# Designing a minibinder against a BsuPI domain protein

The target is an intracellular proteinase inhibitor BsuPI domain-containing protein from Bacillaceae.

Target sequence: MLSRRIFIVCLLFFLSGCTSNDQQSIINHHADALLTKTNELQFRFQLNDKVLLEEEAYVIKVNIHNKELALALGADEIFYGNENGQAVEVIEPEGNKDFFIYMEPIPLQKDLHVFDIENMIENQAVSIEIINNEHSVAKGYLTHFSSQL

Starting binder: NPPRRMTPEDRAEFRRTKRIYKELYRKYKDKDPELVRKNRREYERFDEEARENFIQEDVLSAQ

The two are predicted to dock like this:
Amino acid sequence: MLSRRIFIVCLLFFLSGCTSNDQQSIINHHADALLTKTNELQFRFQLNDKVLLEEEAYVIKVNIHNKELALALGADEIFYGNENGQAVEVIEPEGNKDFFIYMEPIPLQKDLHVFDIENMIENQAVSIEIINNEHSVAKGYLTHFSSQL
Amino acid sequence: NPPRRMTPEDRAEFRRTKRIYKELYRKYKDKDPELVRKNRREYERFDEEARENFIQEDVLSAQ
């Protein structure tokens, strides 16, 4: 493996053209931000298995649309899965089911109140974008917030 | 005692209590820093007790 964590190239699915746009690419019910007991924010989501093509490399770009949250995270764009990006854990369920993506938690550089973070997430402060060869193949917002205070 | 699963009633009680603390935060956020800190500690204690009493279910692990 390269110096980055494991990238899972999807087996057997080809998503070219308009078909992927007619199906929910990021499954809304499983897109959340988790605030850990050690004051870290972890992004997690389920990805439709039709998004990833076999033998293709993907980068996940997280956009932070709230200035206060971006300052606390230290960036308004966060990259996962490239050589210099943060680590991603991909869980491929049995069979050709949807993928579960667990991103490396990021420490918050400022103390934000849990209720402020929750409100930010509920107001679409964080979006996820899947990129192949500099082209966006999927995009969605985090819709849920969890805390482990 | 080991943690137990939350019933719908337990979830409703947790949400009700959380809502009370959210309203106190909204009301006093920029008005009374000491009260905000006190209420934050109380909510954190309440949340910690809930974590000790109930099985934590990861959103993605419920698959």

All structures and outcomes here are computed predictions, and none has been confirmed by experiment.

## Contacts along the binder's three helices

Step 1 mutates the starting binder, our first reference, with Tyr25→Trp: predicted binding goes down sharply. In helix 1, Tyr25 lies against the target's His113, Phe115 and Asp116 and hydrogen-bonds to Asp116. With tryptophan, the binder cannot be placed reliably on the target. The larger ring probably fits poorly, and it lacks tyrosine's hydroxyl.

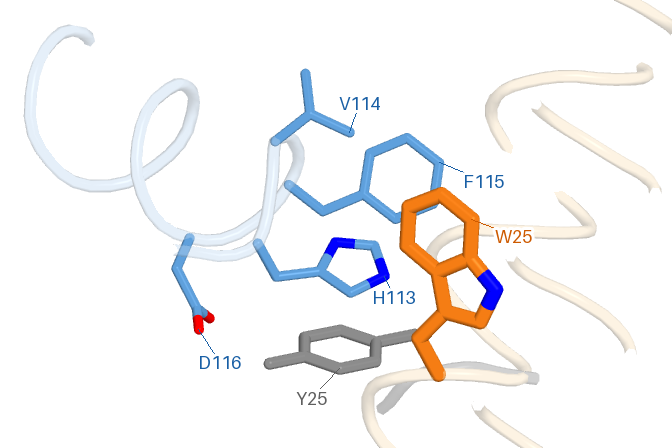
Tyr25→Trp laid onto the reference pose, with the old side chain gray, the new one orange, and target His113, Val114, Phe115 and Asp116 blue. In every panel, a dashed line is a polar contact in that particular model; the text goes by what most predictions agree on, which may be fewer bonds.

Carrying Arg40→Val in step 2, the modelled complex appears less stable than the reference. Arg40, in helix 2, forms a salt bridge with target Asp111 and rests against target His113. The mutant has no dependable bound position, perhaps because a short, uncharged valine can replace neither contact.

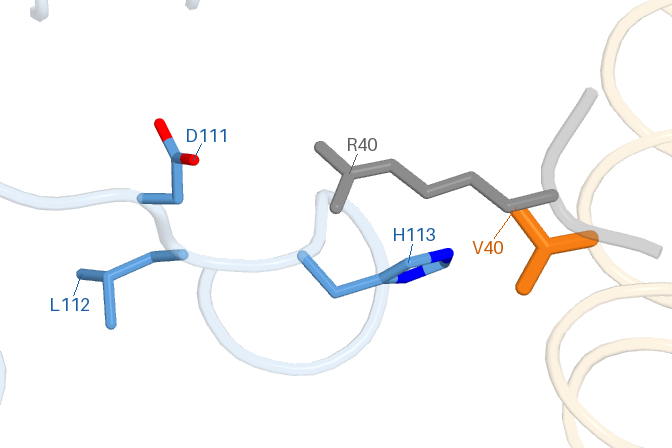
Arg40→Val beside target Asp111, Leu112 and His113.

After Arg51→Glu in step 3, the binder is expected to show a large loss in affinity. From helix 2, Arg51 hydrogen-bonds to the target backbone at Ser147 and Gln148 and leans on Gln148. The mutant's placement is uncertain, but a carboxylate cannot donate hydrogen bonds, which may account for the loss.

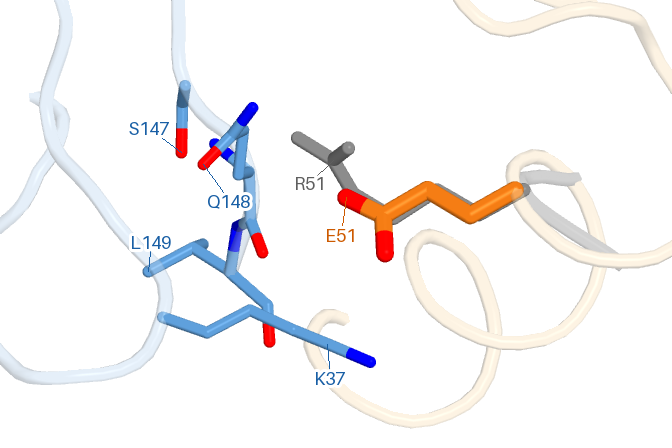
Arg51→Glu laid onto the reference pose, near target Lys37, Ser147, Gln148 and Leu149.

In step 4, the Asp58→Trp form of the binder is predicted to grip the target far less tightly. Asp58, in helix 3, pairs with the target's Arg44. Tryptophan removes that charge and adds bulk, and either change could explain why no convincing complex emerges.

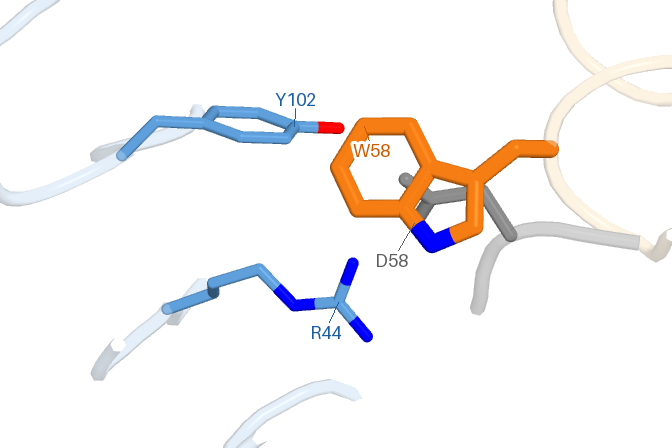
Asp58→Trp laid onto the reference pose, with target Arg44 and Tyr102.

## The surface around the target's His113 and Phe115

If the binder undergoes Arg40→Tyr + Arg51→Tyr, as in step 5, its complex is predicted to form about as readily as the reference. Tyr40 gives up the salt bridge to target Asp111 but lies along target His113, Val114 and Phe115. Tyr51 loses arginine's backbone hydrogen bonds and makes no lasting contact. Elsewhere, binder Lys22 gains a salt bridge with target Glu122, while binder Lys18 leaves target Phe115. Gains may be offsetting losses, though the pair does not separate the two effects. The starting binder remains the reference.

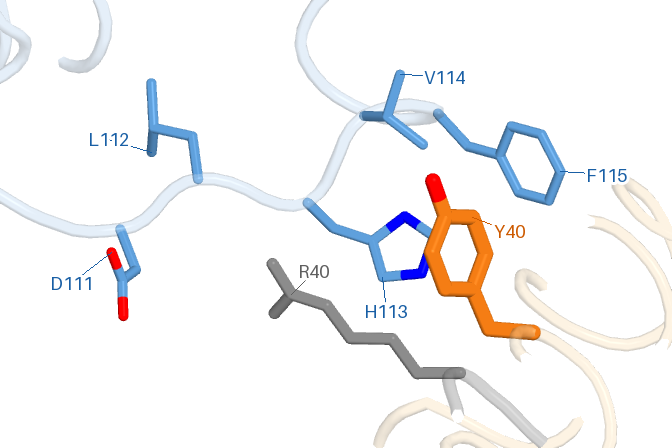
Arg40→Tyr with target Asp111, Leu112, His113, Val114 and Phe115.

Step 6 is Tyr25→Phe: computed binding drops steeply, and the binder finds no reliable position. Phenylalanine keeps the ring that sits against target His113 and Phe115 and lacks only the hydroxyl. This suggests that the hydrogen bond to target Asp116 matters greatly and that an aromatic ring alone is not enough.

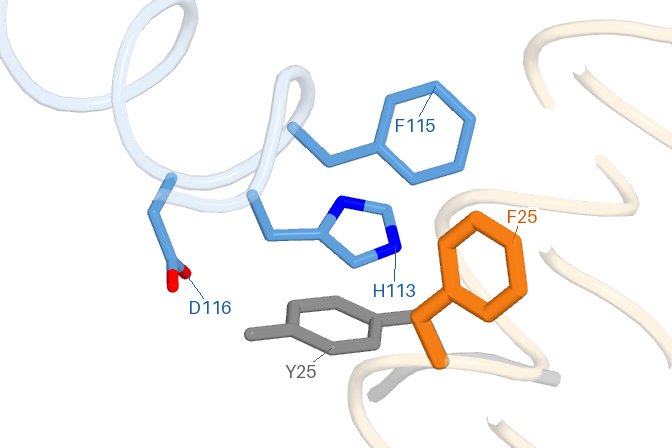
Tyr25→Phe laid onto the reference pose, against target His113, Phe115 and Asp116.

With Lys18→Val + Tyr25→Thr in step 7, the modelled complex appears far less stable than the reference. Lys18, in helix 1, touches target Phe115 and forms a salt bridge with target Glu118. Valine has no charge to offer, and threonine's hydroxyl is probably too close to the backbone to reach target Asp116 as tyrosine does. The bound arrangement is unresolved, and neither mutation can be blamed alone.

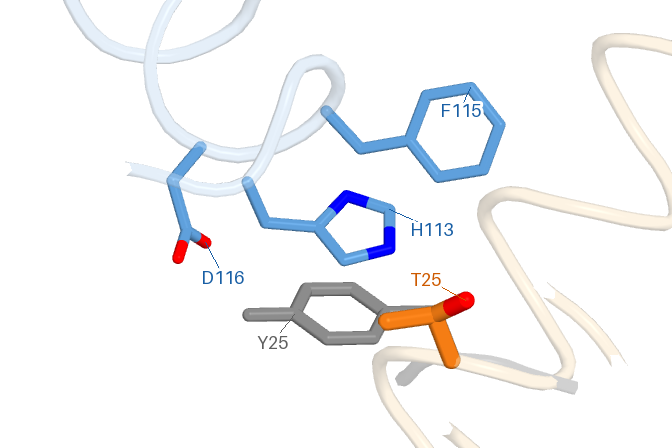
Tyr25→Thr laid onto the reference pose, facing target His113, Phe115 and Asp116.

After Arg26→Glu in step 8, the binder shows a predicted gain in affinity. Arg26, in helix 1, has no persistent partner, whereas Glu26 hydrogen-bonds to target Asn119, and binder Lys22 now does so too. These bonds seem to outweigh both the nearby negative charge of target Asp116 and the loss of binder Leu60's contacts with target His30 and Arg44. This variant becomes the reference.

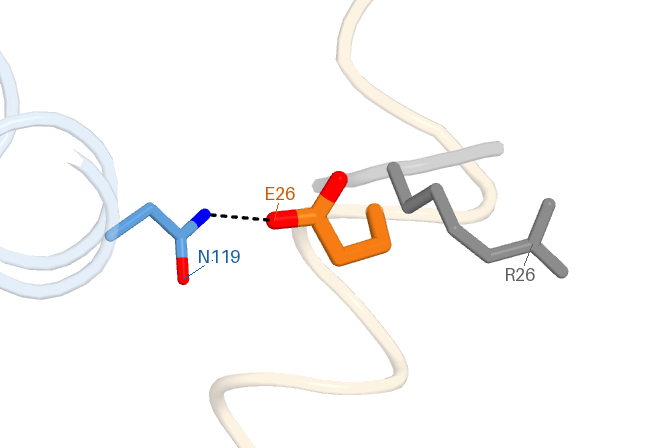
Arg26→Glu beside target Asn119.

In step 9, the Arg40→Asp form is expected to hold the target much less tightly. A short acidic side chain replaces the arginine that paired with target Asp111 and lay against His113, and no trustworthy placement results. Step 5 suggests that the positive charge is not indispensable, so lost reach and repulsion from Asp111 are plausible causes.

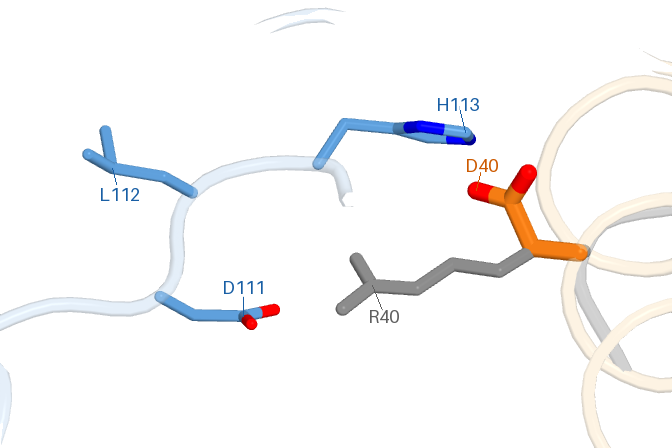
Arg40→Asp laid onto the reference pose, near target Asp111, Leu112 and His113.

If the binder undergoes Arg37→Glu, as in step 10, its complex is predicted to form more readily. Neither residue at this helix 2 position stays in touch with the target, so the contacts do not explain the gain. Glu37 joins Glu26 in the reference.

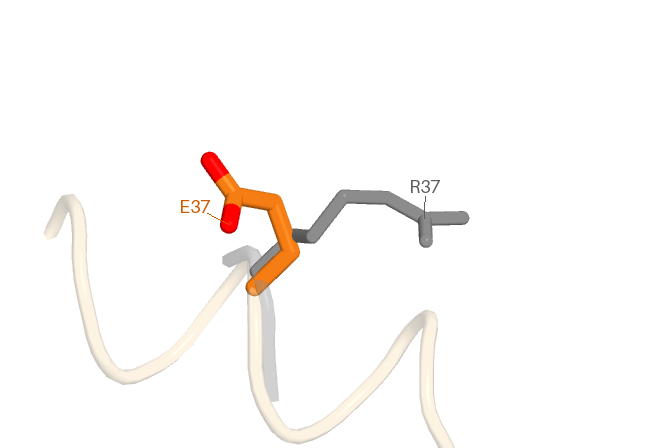
Arg37→Glu, with no target residue close enough to be drawn.

## The target's C-terminal end and the binder's first helix

Step 11 combines Arg51→Leu + Leu60→Trp: predicted binding goes down heavily. In the current reference, Arg51 hydrogen-bonds to the backbone of target Gln148 and Leu149, despite sitting near the like charge of target Lys37. Leu51 touches Lys37 and Leu149, but its side chain cannot make those bonds.

In helix 3, the reference's Leu60 now rests on target Leu34 and Ser146, whereas Trp60 lies on a different patch, formed by target His30, Arg44, Phe45, Phe100 and Tyr102. Binder Tyr43 also trades target Leu149 for Val114. Either mutation could be responsible, and a broader contact patch evidently does not guarantee a better design.

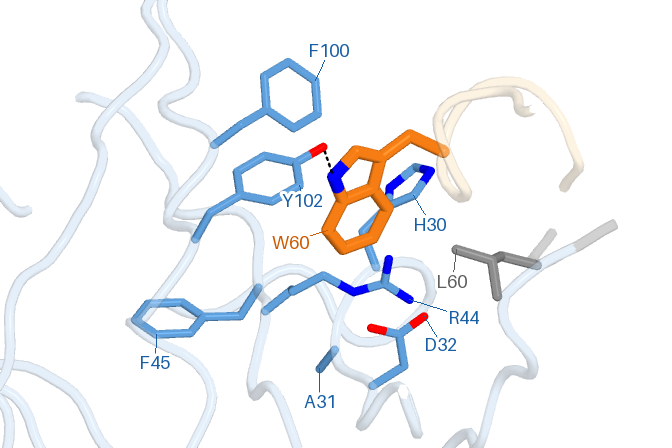
Leu60→Trp with the old binder laid onto the new pose, among target residues including His30, Arg44, Phe45, Phe100 and Tyr102.

Carrying Tyr25→Arg in step 12, the computed complex appears much less stable than the reference, and its geometry is uncertain. Arginine could in principle pair with target Asp116, but it lacks the aromatic ring that meets target His113 and Phe115. Taken with tryptophan and phenylalanine, this suggests that the site needs both a ring and a precisely placed hydroxyl.

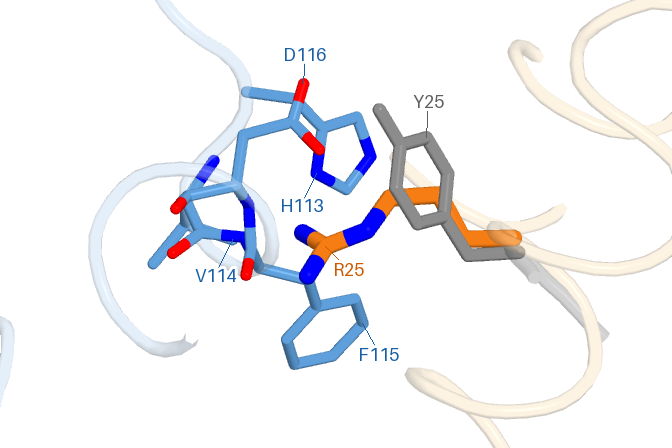
Tyr25→Arg laid onto the reference pose, with target His113, Val114, Phe115 and Asp116.

After Arg51→Glu + Leu60→Phe in step 13, the binder is expected to lose affinity. Glu51 exchanges the backbone hydrogen bonds for a salt bridge with target Lys37. Phe60 leaves target Leu34 and Ser146 for much the same patch that Trp60 occupied, along with target Asp32. The binder shifts as a whole: its Asp58 gains a hydrogen bond to target Tyr102, its Tyr43 leaves target Leu149, and its Gln63 loses a hydrogen bond to the backbone of target Ser147. The new contacts apparently do not repay what is lost along the target's C-terminal end.

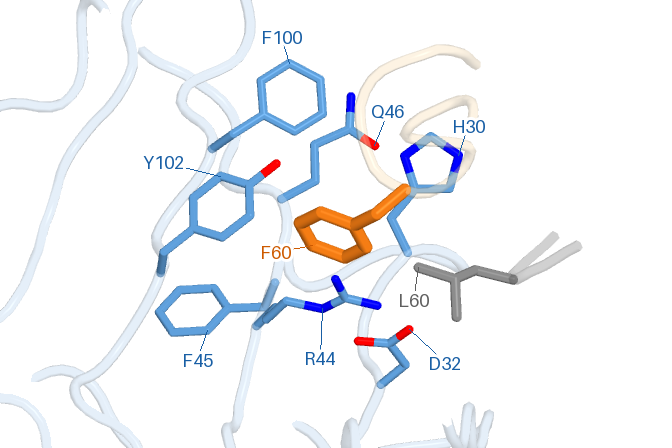
Leu60→Phe with the old binder laid onto the new pose, among target residues including His30, Asp32, Arg44, Phe45, Phe100 and Tyr102.

In step 14, the Gln56→Ala form is predicted to grip the target about as tightly as the reference. Gln56, in helix 3, only grazes target Gln148, and alanine makes no consistent contact, so there seems little to lose. The reference keeps Gln56.

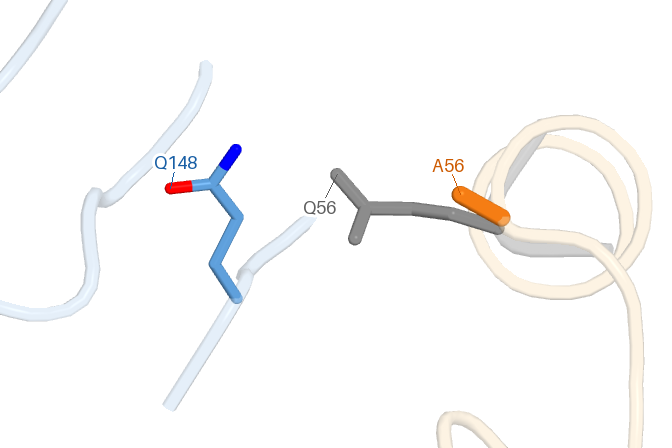
Gln56→Ala near target Gln148.

If the binder undergoes Lys18→Tyr, as in step 15, its complex is expected to form far less readily. Lysine offers both a hydrocarbon stem for target Phe115 and a charged tip for target Glu118. The mutant settles into no clear position, plausibly because tyrosine forfeits the salt bridge or crowds the site.

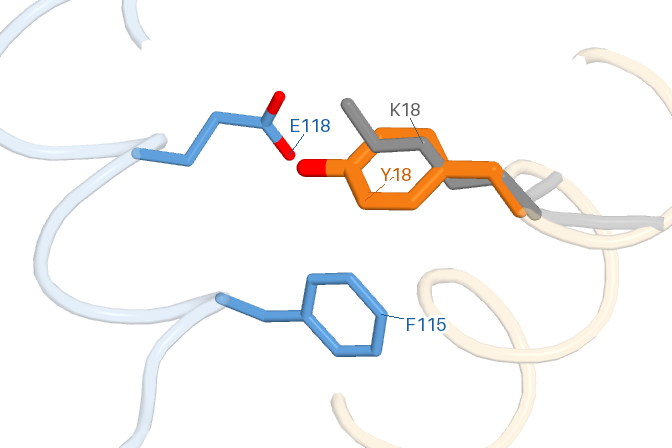
Lys18→Tyr laid onto the reference pose, beside target Phe115 and Glu118.

## The binder's second helix and the target's Leu149

Step 16 brings Glu44→Arg + Asp47→Leu: predicted binding goes up. Binder position 44 only brushes target Leu149, both before and after. Asp47 skims target Ser147, Gln148 and Leu149, whereas Leu47 settles against Leu149 in a hydrophobic contact. Nearby, binder Arg40 gains a hydrogen bond to the backbone of target Leu112, binder Tyr43 moves from target Leu149 to Val114, and binder Arg51 comes to rest on target Lys37. Better packing and the removal of negative charge may both help, but neither mutation is tested alone. Both enter the reference.

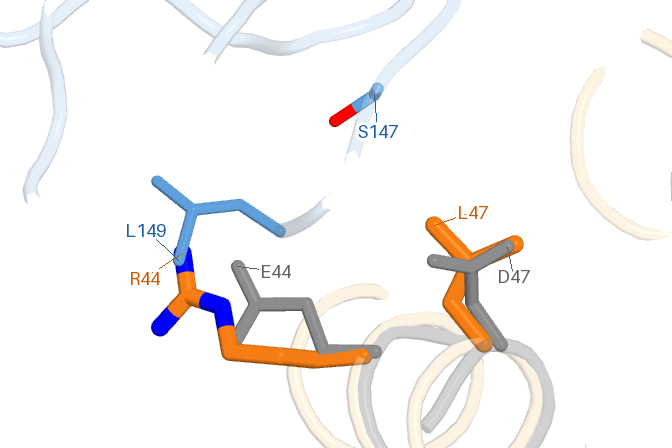
Glu44→Arg + Asp47→Leu with the old binder laid onto the new pose, near target Ser147 and Leu149.

Carrying Arg51→Gln in step 17, the modelled complex appears about as stable as the reference. Glutamine preserves the hydrogen bond to the backbone of target Gln148 and lies against that residue, without placing a positive charge beside target Lys37. Binder Leu47, however, loses its contact with target Leu149. A neutral hydrogen-bond donor thus seems sufficient here, though the reference keeps Arg51.

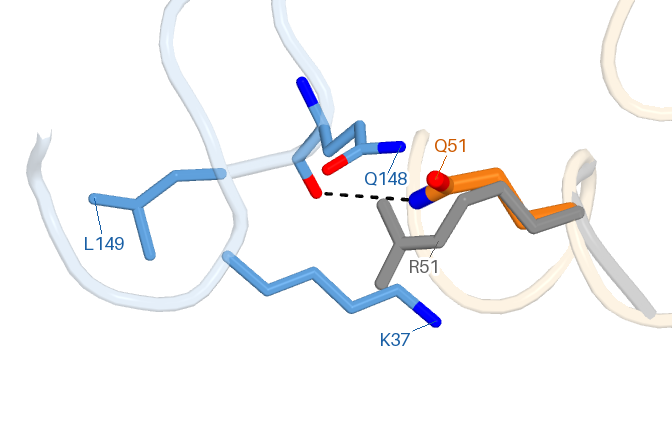
Arg51→Gln with target Lys37, Gln148 and Leu149.

## The whole interface

The best design of the series carries Arg26→Glu + Arg37→Glu + Glu44→Arg + Asp47→Leu. It is predicted to bind far better than the starting binder, and its interface is modelled with confidence.

Final binder: NPPRRMTPEDRAEFRRTKRIYKELYEKYKDKDPELVEKNRREYRRFLEEARENFIQEDVLSAQ

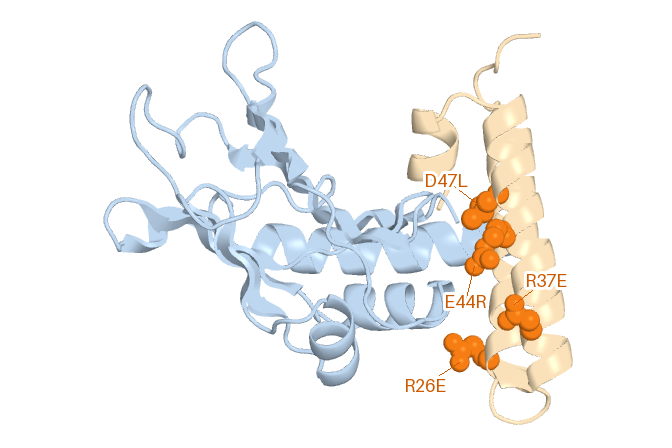
The final complex, with the target pale blue, the binder pale orange, and side chains that differ from the start as orange spheres.

The predictions favor a binder that surrounds target Phe115 with Lys18, Tyr21, Lys22, Tyr25 and Tyr43 while satisfying the polar groups nearby. On the binder, that means tyrosine at 25 for target Asp116, lysine at 18 for target Glu118, and glutamate at 26 for target Asn119. Position 40 suits a large side chain that reaches target His113: arginine, or possibly tyrosine, which was tried only in a pair.

Along the target's C-terminal end, they favor arginine or glutamine at binder position 51 to hydrogen-bond with the backbone, and leucine at 47, beside target Leu149, together with arginine at 44. Binder Glu37 is also favored, though it makes no lasting contact.

The predictions argue against replacing the binder's Tyr25, putting valine or aspartate at 40 or glutamate at 51, and introducing tyrosine at 18 or tryptophan at 58. Leucine is the safer choice at 60, since aromatic replacements, tested only alongside mutations at 51, move to another patch of the target in designs with weaker predicted binding.